Designing an antibody Fv against Ramlibacter phosphoglycerate mutase

The target is phosphoglycerate mutase from Ramlibacter, possibly one domain of it: MTRLLLLRHAAHDLAGRALAGRLPGLGLNALGRQQAQALVEPLLRQSVQVVCASPQQRARETALPLANRLGVEVAVAPEFDEIDFGEWTGQEFGQVRDRHPGLWDGWVHRRSQATPPGGEPFARVAERVQAGVQRLAREHPDEVVLVASHADVIKATLATHLGLSLDRLEGFEIACGSLSVLEVGAQGSQVKLVNGVYF

The starting Fv, with each chain numbered sequentially: VH: EVQLQQSGPVLVKPGASVKISCKASGYTLKYSYSHWVRQSNGKSLEWIGRIEIFSGITSYKHNFKDKASLTVDKSSSTAYMELHSLTSEDSAVYYCARLTLKYWGQGTTLTVSS VL: QAVVTQESALTTSPGETVTLTCRSSTGAAINNPLANWVQEKPDHLFTGLIAGISDRFPGVPARFSGSLIGDKAALTITGAQTEDEAIYFCALDSLIDVVFGGGTKLTVL

This is the structural model for those sequences.
């Protein structure tokens, strides 16, 4: 059994306000750096052995304090990268909704068929995160693996293993600094925690 | 305790190649990078590149892509840097470093003399 | 092509607080690359102090702290000691490249 700890990166200045996407140079804000430090002791109690993160700076920053405490380095897991939002990158939620209400409605309610203009189809995100889960399970049998990632990427990961439609992701929240837990083995998987704050 | 032991000083003529080793002890981490850095005669440190010990995947600073070749023997946790087509400008002290630059080797002095 | 700028030299006294700074020419020190701090003592003795702007490595004395001051990464030594006389480098790690500053020689008199 591989135990995957899916951690949403800590706070940054666009969280809850805009589609940060793959905007370059977006790191944690002061609150987020405090959150990343505060996560170390709870994560140590989870017996983490391997530390991975999305390529995005905010995810790597979130994972780094634990990695330093464990004496390991943060490995990059590209399968868990943030969504490429294309033309929506950096725009506020309200601006996208007001300017493209039909496309935004599809993004909220029919995510499985949605693609941000010039961006990544959400079905592709779901495909790559499942490939990442299988790769990490193969490489880390019987280990506890932390993966610092992003809200909708974590939701895509969990939805597949819960049998939840990708069109139902509005049904739950993944907060900054929250932990979700997925156990994966040869005979199946089990979601053990969703959106745990301070677990 | 982590220790990084580098191979000894090298004196060579221009045009030669040399291979510098860096062996880690007290360090058994599965995902680990060996960074390579040089310091020329009181100048700043220059990052040359890195290699992941487990996979052998490399990244090089652009100006070192044709100068350096990084390899690893993962069974002994030993990283290697081969430097090619040496000139007097390559005379420096060369370091390996691990764990986000926490641990450094003792350095290997390379002298390229005509 | 980023250039990383540090003070060339600073002088302090035992017990005083001193702050070293590190700035990228692109202005991205706090919003892109992670800033690391490395100490060089005599005879080429290099040791990492701080990773990821403010994360002190285990075993590093608590008088060393990292922070952000505006667009600069900062290393603060609170209550400097004579053994802190060294050269201090910052390194900006953007994942695909690492750029070192010129180093700050700290003298403790």
């Amino acid at each position: 059994m591989t135990r995957l700890l899916l951690l949403r990166h800590a706070a940054h200045d666009l969280a809850g306000r805009a589609l940060a996407g793959r905007l370059p140079g977006l790191g944690l804000n002061a609150l987020g750096r405090q959150q990343a430090q505060a996560l170390v002791e709870p994560l140590l109690r989870q017996s983490v052995q391997v530390v991975c993160a999305s390529p995005q700076q905010r995810a790597r920053e979130t994972a780094l304090p634990l990695a330093n405490r464990l004496g390991v380095e943060v490995a990059v897991a590209p399968e868990f990268d943030e969504i490429d939002f294309g033309e929506w990158t950096g725009q506020e939620f309200g601006q996208v909704r007001d300017r493209h209400p039909g496309l935004w409605d599809g993004w909220v309610h029919r995510r499985s068929q949605a693609t941000p203009p010039g961006g990544e189809p959400f079905a592709r995100v779901a495909e790559r995160v499942q490939a990442g889960v299988q790769r990490l399970a193969r490489e880390h049998p019987d280990e506890v693996v932390l993966v610092a990632s992003h809200a909708d990427v974590i939701k895509a990961t969990l939805a597949t293993h819960l049998g939840l439609s990708l069109d139902r992701l509005e049904g739950f929240e993944i907060a900054c600094g929250s932990l979700s837990v997925l156990e994966v083995g040869a005979q199946g998987s089990q979601v053990k925690l969703v959106n745990g704050v301070y677990f | 305790e982590v220790q990084l032991q580098q191979s000894g000083p090298v004196l060579v003529k221009p045009g030669a190649s040399v291979k510098i080793s860096c062996k880690a002890s007290g360090y058994t981490l599965k995902y680990s990078y060996s960074h390579w850095v040089r310091q020329s005669n009181g100048k700043s440190l220059e990052w040359i590149g890195r290699i992941e010990i487990f996979s052998g995947i490399t990244s090089y600073k652009h100006n070192f892509k044709d100068k350096a070749s990084l390899t690893v023997d993962k069974s002994s946790s030993t990283a290697y840097m081969e430097l090619h087509s040496l000139t007097s400008e390559d005379s420096a002290v060369y370091y390996c470093a691990r764990l986000t630059l926490k641990y450094w080797g003792q350095g290997t002095t390379l002298t390229v003399s005509s | 092509q980023a250039v990383v700028t540090q003070e060339s030299a600073l002088t302090t006294s035992p017990g005083e607080t001193v702050t070293l700074t590190c700035r990228s020419s692109t202005g991205a020190a706090i919003n892109n690359p992670l800033a690391n701090w490395v100490q060089e003592k005599p005879d080429h003795l290099f040791t990492g102090l701080i990773a990821g702007i403010s994360d002190r490595f285990p075993g590093v004395p608590a008088r060393f702290s990292g922070s952000l001051i505006g667009d600069k990464a900062a290393l603060t030594i609170t209550g400097a000691q004579t053994e802190d006389e060294a050269i201090y480098f910052c390194a900006l790690d953007s994942l695909i490249d690492v750029v070192f500053g010129g180093g700050t020689k700290l003298t403790v008199l």

All structures here, and all gains, losses and neutral effects, are computational estimates rather than measurements.

If you make heavy-chain F54→H + light-chain S94→D, predicted binding goes up. In CDR-H2, F54 has no stable contact, whereas the smaller, more polar histidine just reaches target H140. Position 94, in CDR-L3, makes no lasting contact as either residue. So little changes that the contacts do not explain the gain, and neither substitution can be credited alone. This mutant becomes the template for further substitutions.

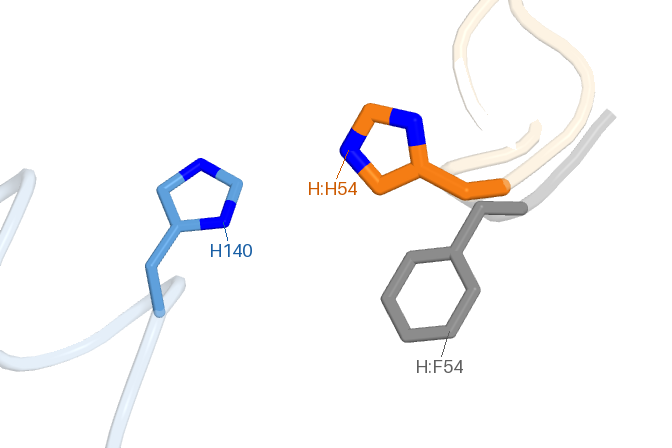
Heavy-chain F54→H near target H140, with the old binder overlaid on the new pose, the old side chain gray, the new one orange and target residues blue. The close-ups each come from a single predicted structure, whose polar contacts are dashed; only those that persist from model to model count as bonds in the text.

The predicted verdict on heavy-chain Y31→V + light-chain D55→S is essentially unchanged binding. Y31, in CDR-H1, lies against target V50, V72 and H140 and hydrogen-bonds to E143 and, backbone to backbone, to E73. The short valine only grazes E73. In CDR-L2, serine keeps the aspartate's hydrogen bond to target N68 but gives up Q37 and P65. Light-chain I53 gains contact with target E61, while heavy-chain S32 loses its packing with target E73. The losses cost surprisingly little, and the template stays.

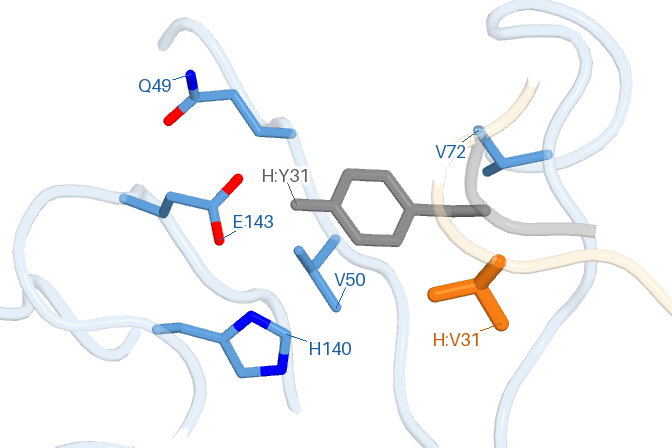
Heavy-chain Y31→V with target Q49, V50, V72, H140 and E143.

The heavy-chain K30→H + light-chain A51→V + light-chain I53→R mutant is expected to bind much less strongly. In CDR-H1, histidine loses the lysine's faint contact with target E143. Framework position 51 still only brushes target L64 and N68. In CDR-L2, R53 turns light contacts with target Q57 and E61 into a salt bridge with E61, but also approaches target R33, where repulsion may offset it. Light-chain D55 and F57 release target N68, which bonds to the light-chain R56 backbone instead. Any of the three substitutions could be responsible, and none is kept.

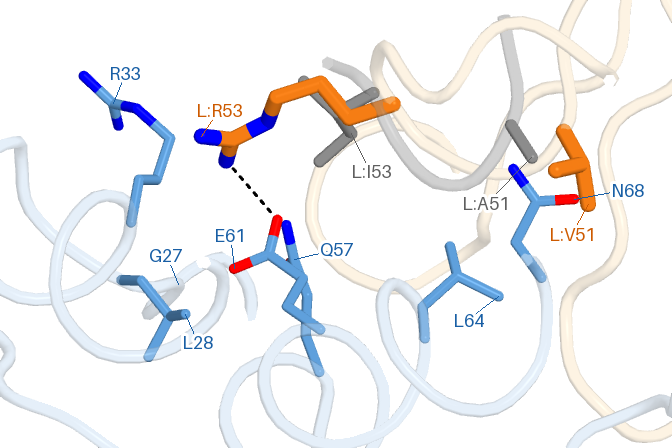
Light-chain I53→R and A51→V with target R33, Q57, E61, L64 and N68.

Light-chain L34→H is predicted to be strongly unfavorable. The CDR-L1 leucine rests against Q57 and R60 on a target helix. The mutant cannot be placed reliably on the target, so there are no new contacts to compare. Although glutamine and arginine end in polar groups, their hydrocarbon stems plausibly suit leucine better than a rigid, polar ring. The template keeps L34.

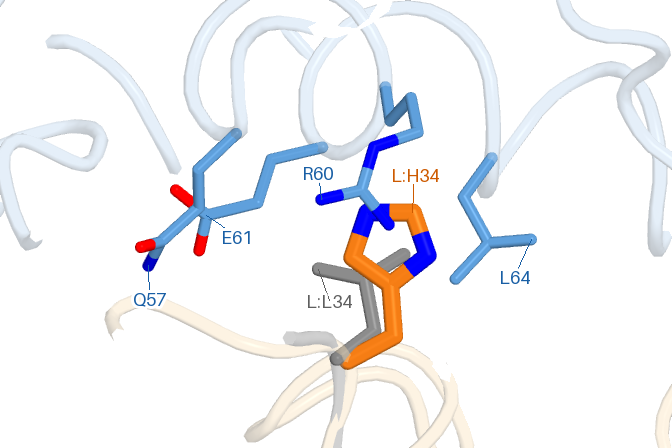
Light-chain L34→H, overlaid on the earlier design's pose, with target Q57, R60, E61 and L64.

If you make light-chain N31→A + I53→S, predicted binding stays about where it is. In CDR-L1, N31 skims target G25, and alanine skims both P24 and G25. Serine at 53 keeps only the slight contact with target E61, while light-chain N32 gains contact with target Q56. Both substituted positions seem peripheral enough to tolerate a smaller side chain. Neither change is carried forward.

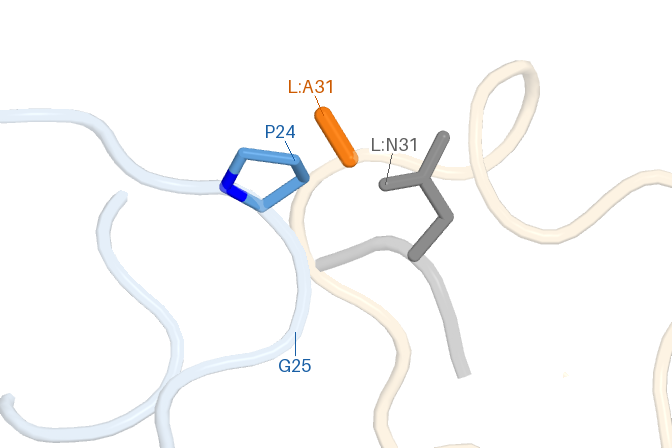
Light-chain N31→A beside target P24 and G25.

The computed verdict on light-chain A51→M is reduced binding. Alanine only just meets target L64 and N68, whereas methionine presses against both. However, light-chain N32 loses its backbone hydrogen bond to target R60, and at target N68 the light-chain R56 backbone again takes over from F57. The extra bulk may displace the neighboring loops, which would also fit the earlier mutant containing valine here. More contact at one residue need not improve the whole interface, and A51 stays.

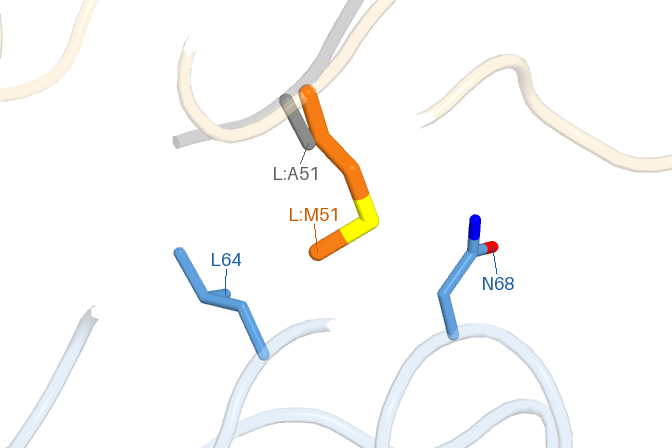
Light-chain A51→M with target L64 and N68.

The heavy-chain L29→I + light-chain N31→D + light-chain F57→G mutant is predicted to bind far less strongly. In the template, heavy-chain L29 and light-chain N31 only graze target G71 and G25, respectively, while the F57 ring in CDR-L2 lies against target N68. No dependable pose emerges for the mutant. Replacing that ring with flexible glycine is one possible cause, but the new branching at 29 or the new charge at 31 could also matter. The template is unchanged.

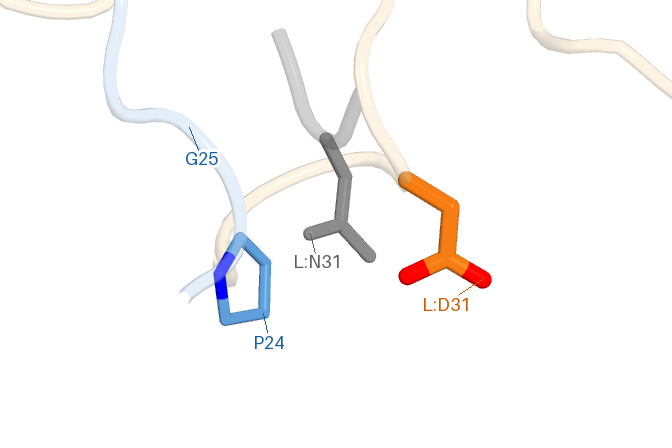
Light-chain N31→D near target P24 and G25.

For heavy-chain R98→E, the predicted effect is very unfavorable. This CDR-H3 position makes only marginal contact with target E73 before and after, and heavy-chain S32 loses its packing with that glutamate. Charge offers a likely explanation: a positive side chain near E73 becomes a negative one, and electrostatic forces act without close contact. The arginine may also support the shape of its own loop. It is retained.

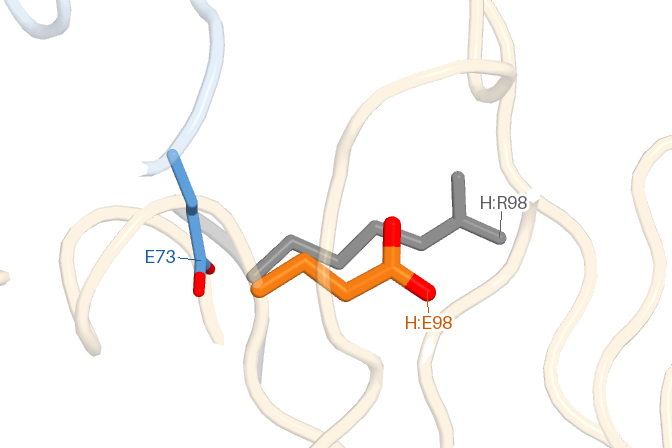
Heavy-chain R98→E near target E73.

If you make heavy-chain E52→Y + light-chain I30→A + light-chain P33→A, predicted binding goes up sharply. In CDR-H2, E52 has no lasting contact, but tyrosine settles against target A75, a small nonpolar surface suited to a ring. Heavy-chain Y33 now also meets A75 and hydrogen-bonds to the target V76 backbone. Heavy-chain H35 bonds to target E73, although heavy-chain S32 loses its packing there.

In CDR-L1, A30 keeps the isoleucine's slight contact with target Q57 and adds one with G25, while A33 drops the proline's slight contacts with Q57 and R60. The visible gains cluster around the new tyrosine, but the alanines may help too. All three substitutions enter the template.

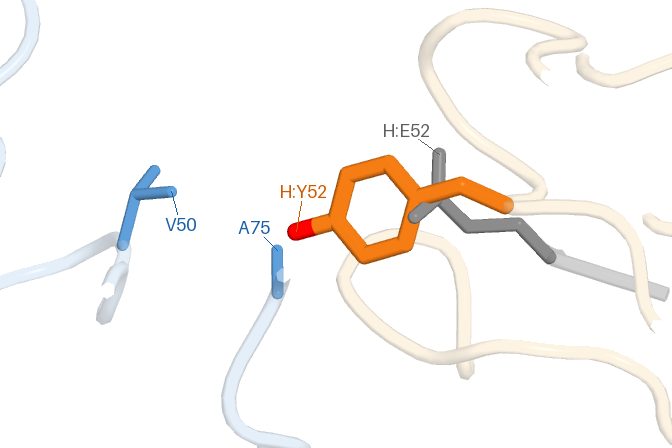
Heavy-chain E52→Y with target V50 and A75.

The modelled verdict on heavy-chain S32→W is greatly reduced binding. The CDR-H1 serine lightly touches target E73. Tryptophan instead lies against target V72 and hydrogen-bonds to the G71 backbone, and light-chain N32 gains a bond to the target G25 backbone. These added contacts do not account for the loss. Perhaps so large a ring strains the fit around the target loop carrying E73. The template keeps serine.

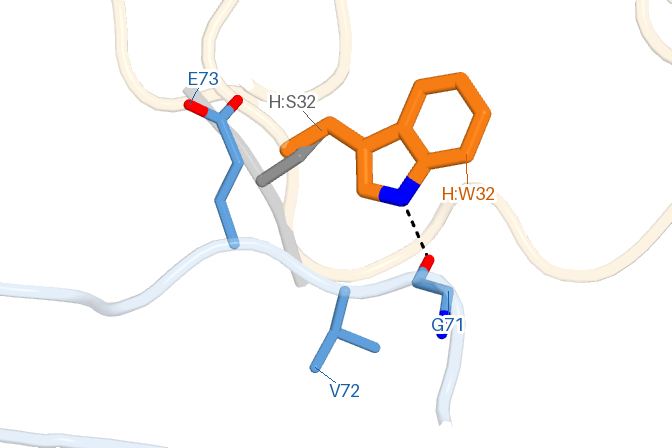
Heavy-chain S32→W with target G71, V72 and E73.

The light-chain L95→G mutant is predicted to bind more strongly. The CDR-L3 leucine sits against target P55, R60 and V76, and glycine keeps only a trace of those contacts. Meanwhile, light-chain D93 forms a salt bridge with target R60, heavy-chain S32 hydrogen-bonds to target E73, and heavy-chain I57 meets target R135. Removing the side chain may give the loop room or flexibility, letting both chains seat better. This mutant is the new template.

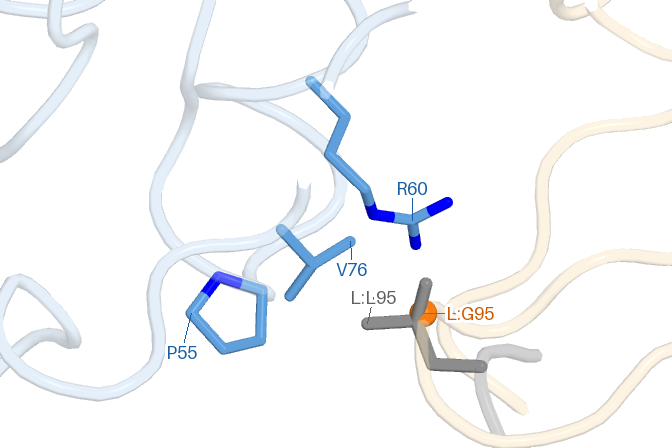
Light-chain L95→G with target P55, R60 and V76.

Heavy-chain Y33→F + Y52→F is computed to be highly unfavorable. Each substitution removes just a hydroxyl. F33 keeps the backbone bond to target E73 and the packing with E73 and A75, but cannot bond to the V76 backbone, and F52 no longer holds against A75. The heavy-chain S32 bond to target E73 weakens to simple contact, while heavy-chain I57 and L99 lose their packing with target R135 and E73, respectively. One or both hydroxyls appear to matter for positioning the heavy chain, and both tyrosines stay.

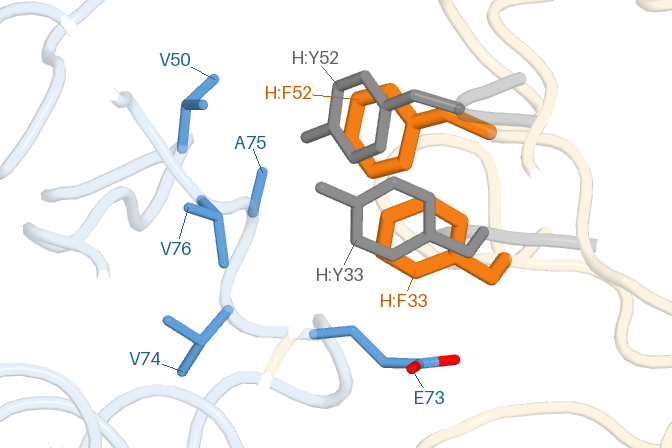
Heavy-chain Y33→F and Y52→F with target V50, E73, V74, A75 and V76.

If you make heavy-chain Y31→R + light-chain D55→Y, predicted binding drops steeply. Arginine keeps the tyrosine's contacts with target Q49 and V72 and forms a salt bridge with E143, but loses V50, H140 and the backbone bond to E73. Light-chain D55, now only loosely touching the target, gives way to a ring that covers target L64, P65 and N68 and hydrogen-bonds to N68.

Elsewhere, heavy-chain S32 and Y33 lose their hydrogen bonds to target E73, and Y33 loses its bond to target V76. Since valine at heavy-chain 31 was tolerated, this wider disruption is a likelier cause than the missing tyrosine itself. Either substitution could trigger it, and neither is adopted.

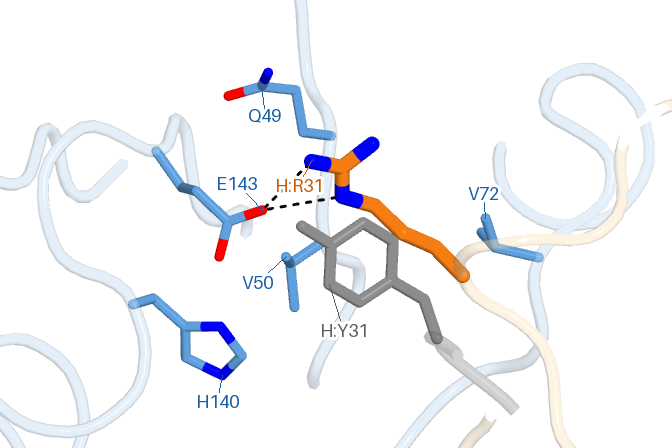
Heavy-chain Y31→R with target Q49, V50, V72, H140 and E143.

The predicted verdict on heavy-chain I57→K is little change in binding. The CDR-H2 isoleucine leans on target R135, whereas lysine puts a positive charge near that arginine. The lack of a clear penalty suggests a minor contact, perhaps at an edge where water screens the repulsion. The template retains I57.

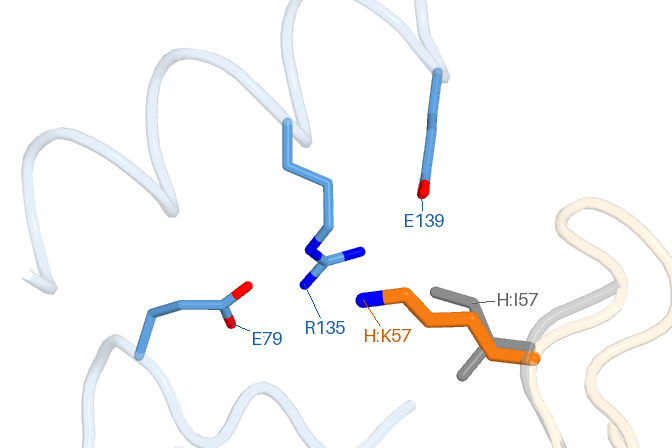
Heavy-chain I57→K with target E79, R135 and E139.

The heavy-chain Y31→L + light-chain A29→N mutant is expected to bind about as strongly as the template. Leucine preserves the packing with target V50 and V72 and the backbone bond to E73, but gives up Q49, H140 and E143. Heavy-chain H54 gains a hydrogen bond to target H140, possibly compensating. In CDR-L1, asparagine just reaches target P24, where alanine had no stable contact. Heavy-chain 31 again seems to accept an aliphatic residue, though the template stays as it is.

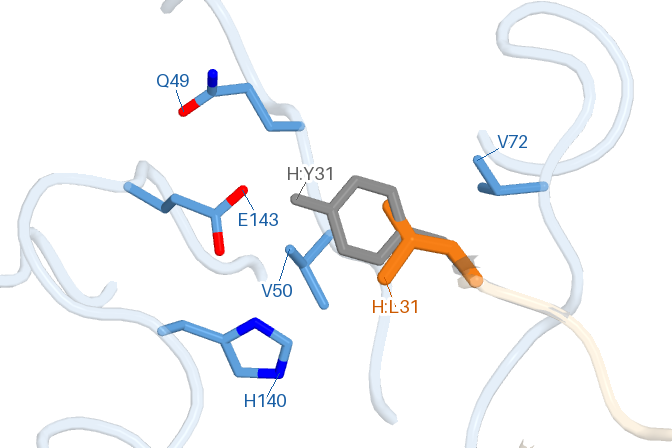
Heavy-chain Y31→L with target Q49, V50, V72, H140 and E143.

Light-chain I53→L has no appreciable predicted effect. Isoleucine brushes target Q57 and E61, and its isomer brushes only E61. As with serine earlier, an uncharged replacement seems to matter little at this loosely engaged position, and it is not kept.

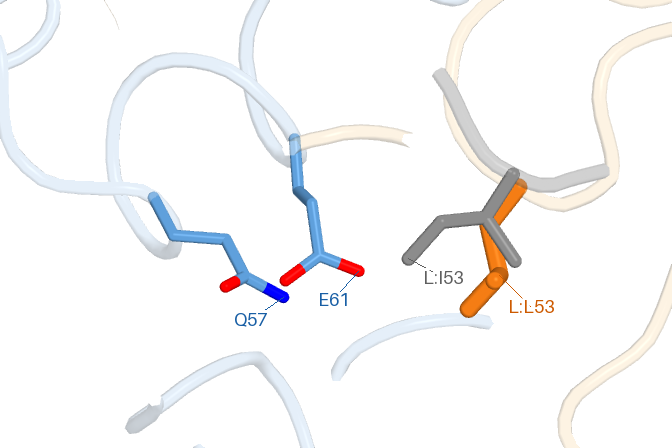
Light-chain I53→L with target Q57 and E61.

The best design overall is the template carrying heavy-chain E52→Y + F54→H and light-chain I30→A + P33→A + S94→D + L95→G. Its interface is modelled with confidence, and it is predicted to bind far better than the starting Fv.

Its sequence is: VH: EVQLQQSGPVLVKPGASVKISCKASGYTLKYSYSHWVRQSNGKSLEWIGRIYIHSGITSYKHNFKDKASLTVDKSSSTAYMELHSLTSEDSAVYYCARLTLKYWGQGTTLTVSS VL: QAVVTQESALTTSPGETVTLTCRSSTGAAANNALANWVQEKPDHLFTGLIAGISDRFPGVPARFSGSLIGDKAALTITGAQTEDEAIYFCALDDGIDVVFGGGTKLTVL

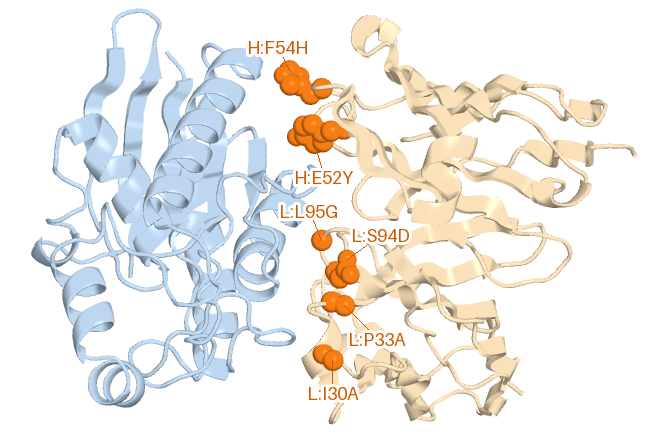
The whole final complex, with the target pale blue, the binder pale orange and side chains that differ from the start as orange spheres.

The predictions favor a heavy chain that grips the target loop from G71 to V76, centered on E73. That residue hydrogen-bonds with the backbones of heavy-chain Y31, Y33, L99 and T100, and with S32 and H35. The preferred arrangement has a small residue at heavy-chain 32, arginine at 98, and tyrosines at 33 and 52 against target A75, with the Y33 hydroxyl reaching the V76 backbone. Heavy-chain H54 adds contacts with target E139 and H140.

On the light chain, the models favor leucine at 34 against target Q57, R60 and E61, alanine at 51 beside target L64, and glycine at 95, which accompanies the salt bridge from light-chain D93 to target R60. There appears to be latitude for aliphatic residues at heavy-chain 31, lysine at heavy-chain 57 and uncharged residues at light-chain 53.

The predictions argue against glutamate at heavy-chain 98, bulk at heavy-chain 32 or light-chain 51, histidine at light-chain 34, and removing both hydroxyls from heavy-chain 33 and 52. A new salt bridge or a larger contact is best judged by what happens to the rest of the interface, especially around target E73 and R60.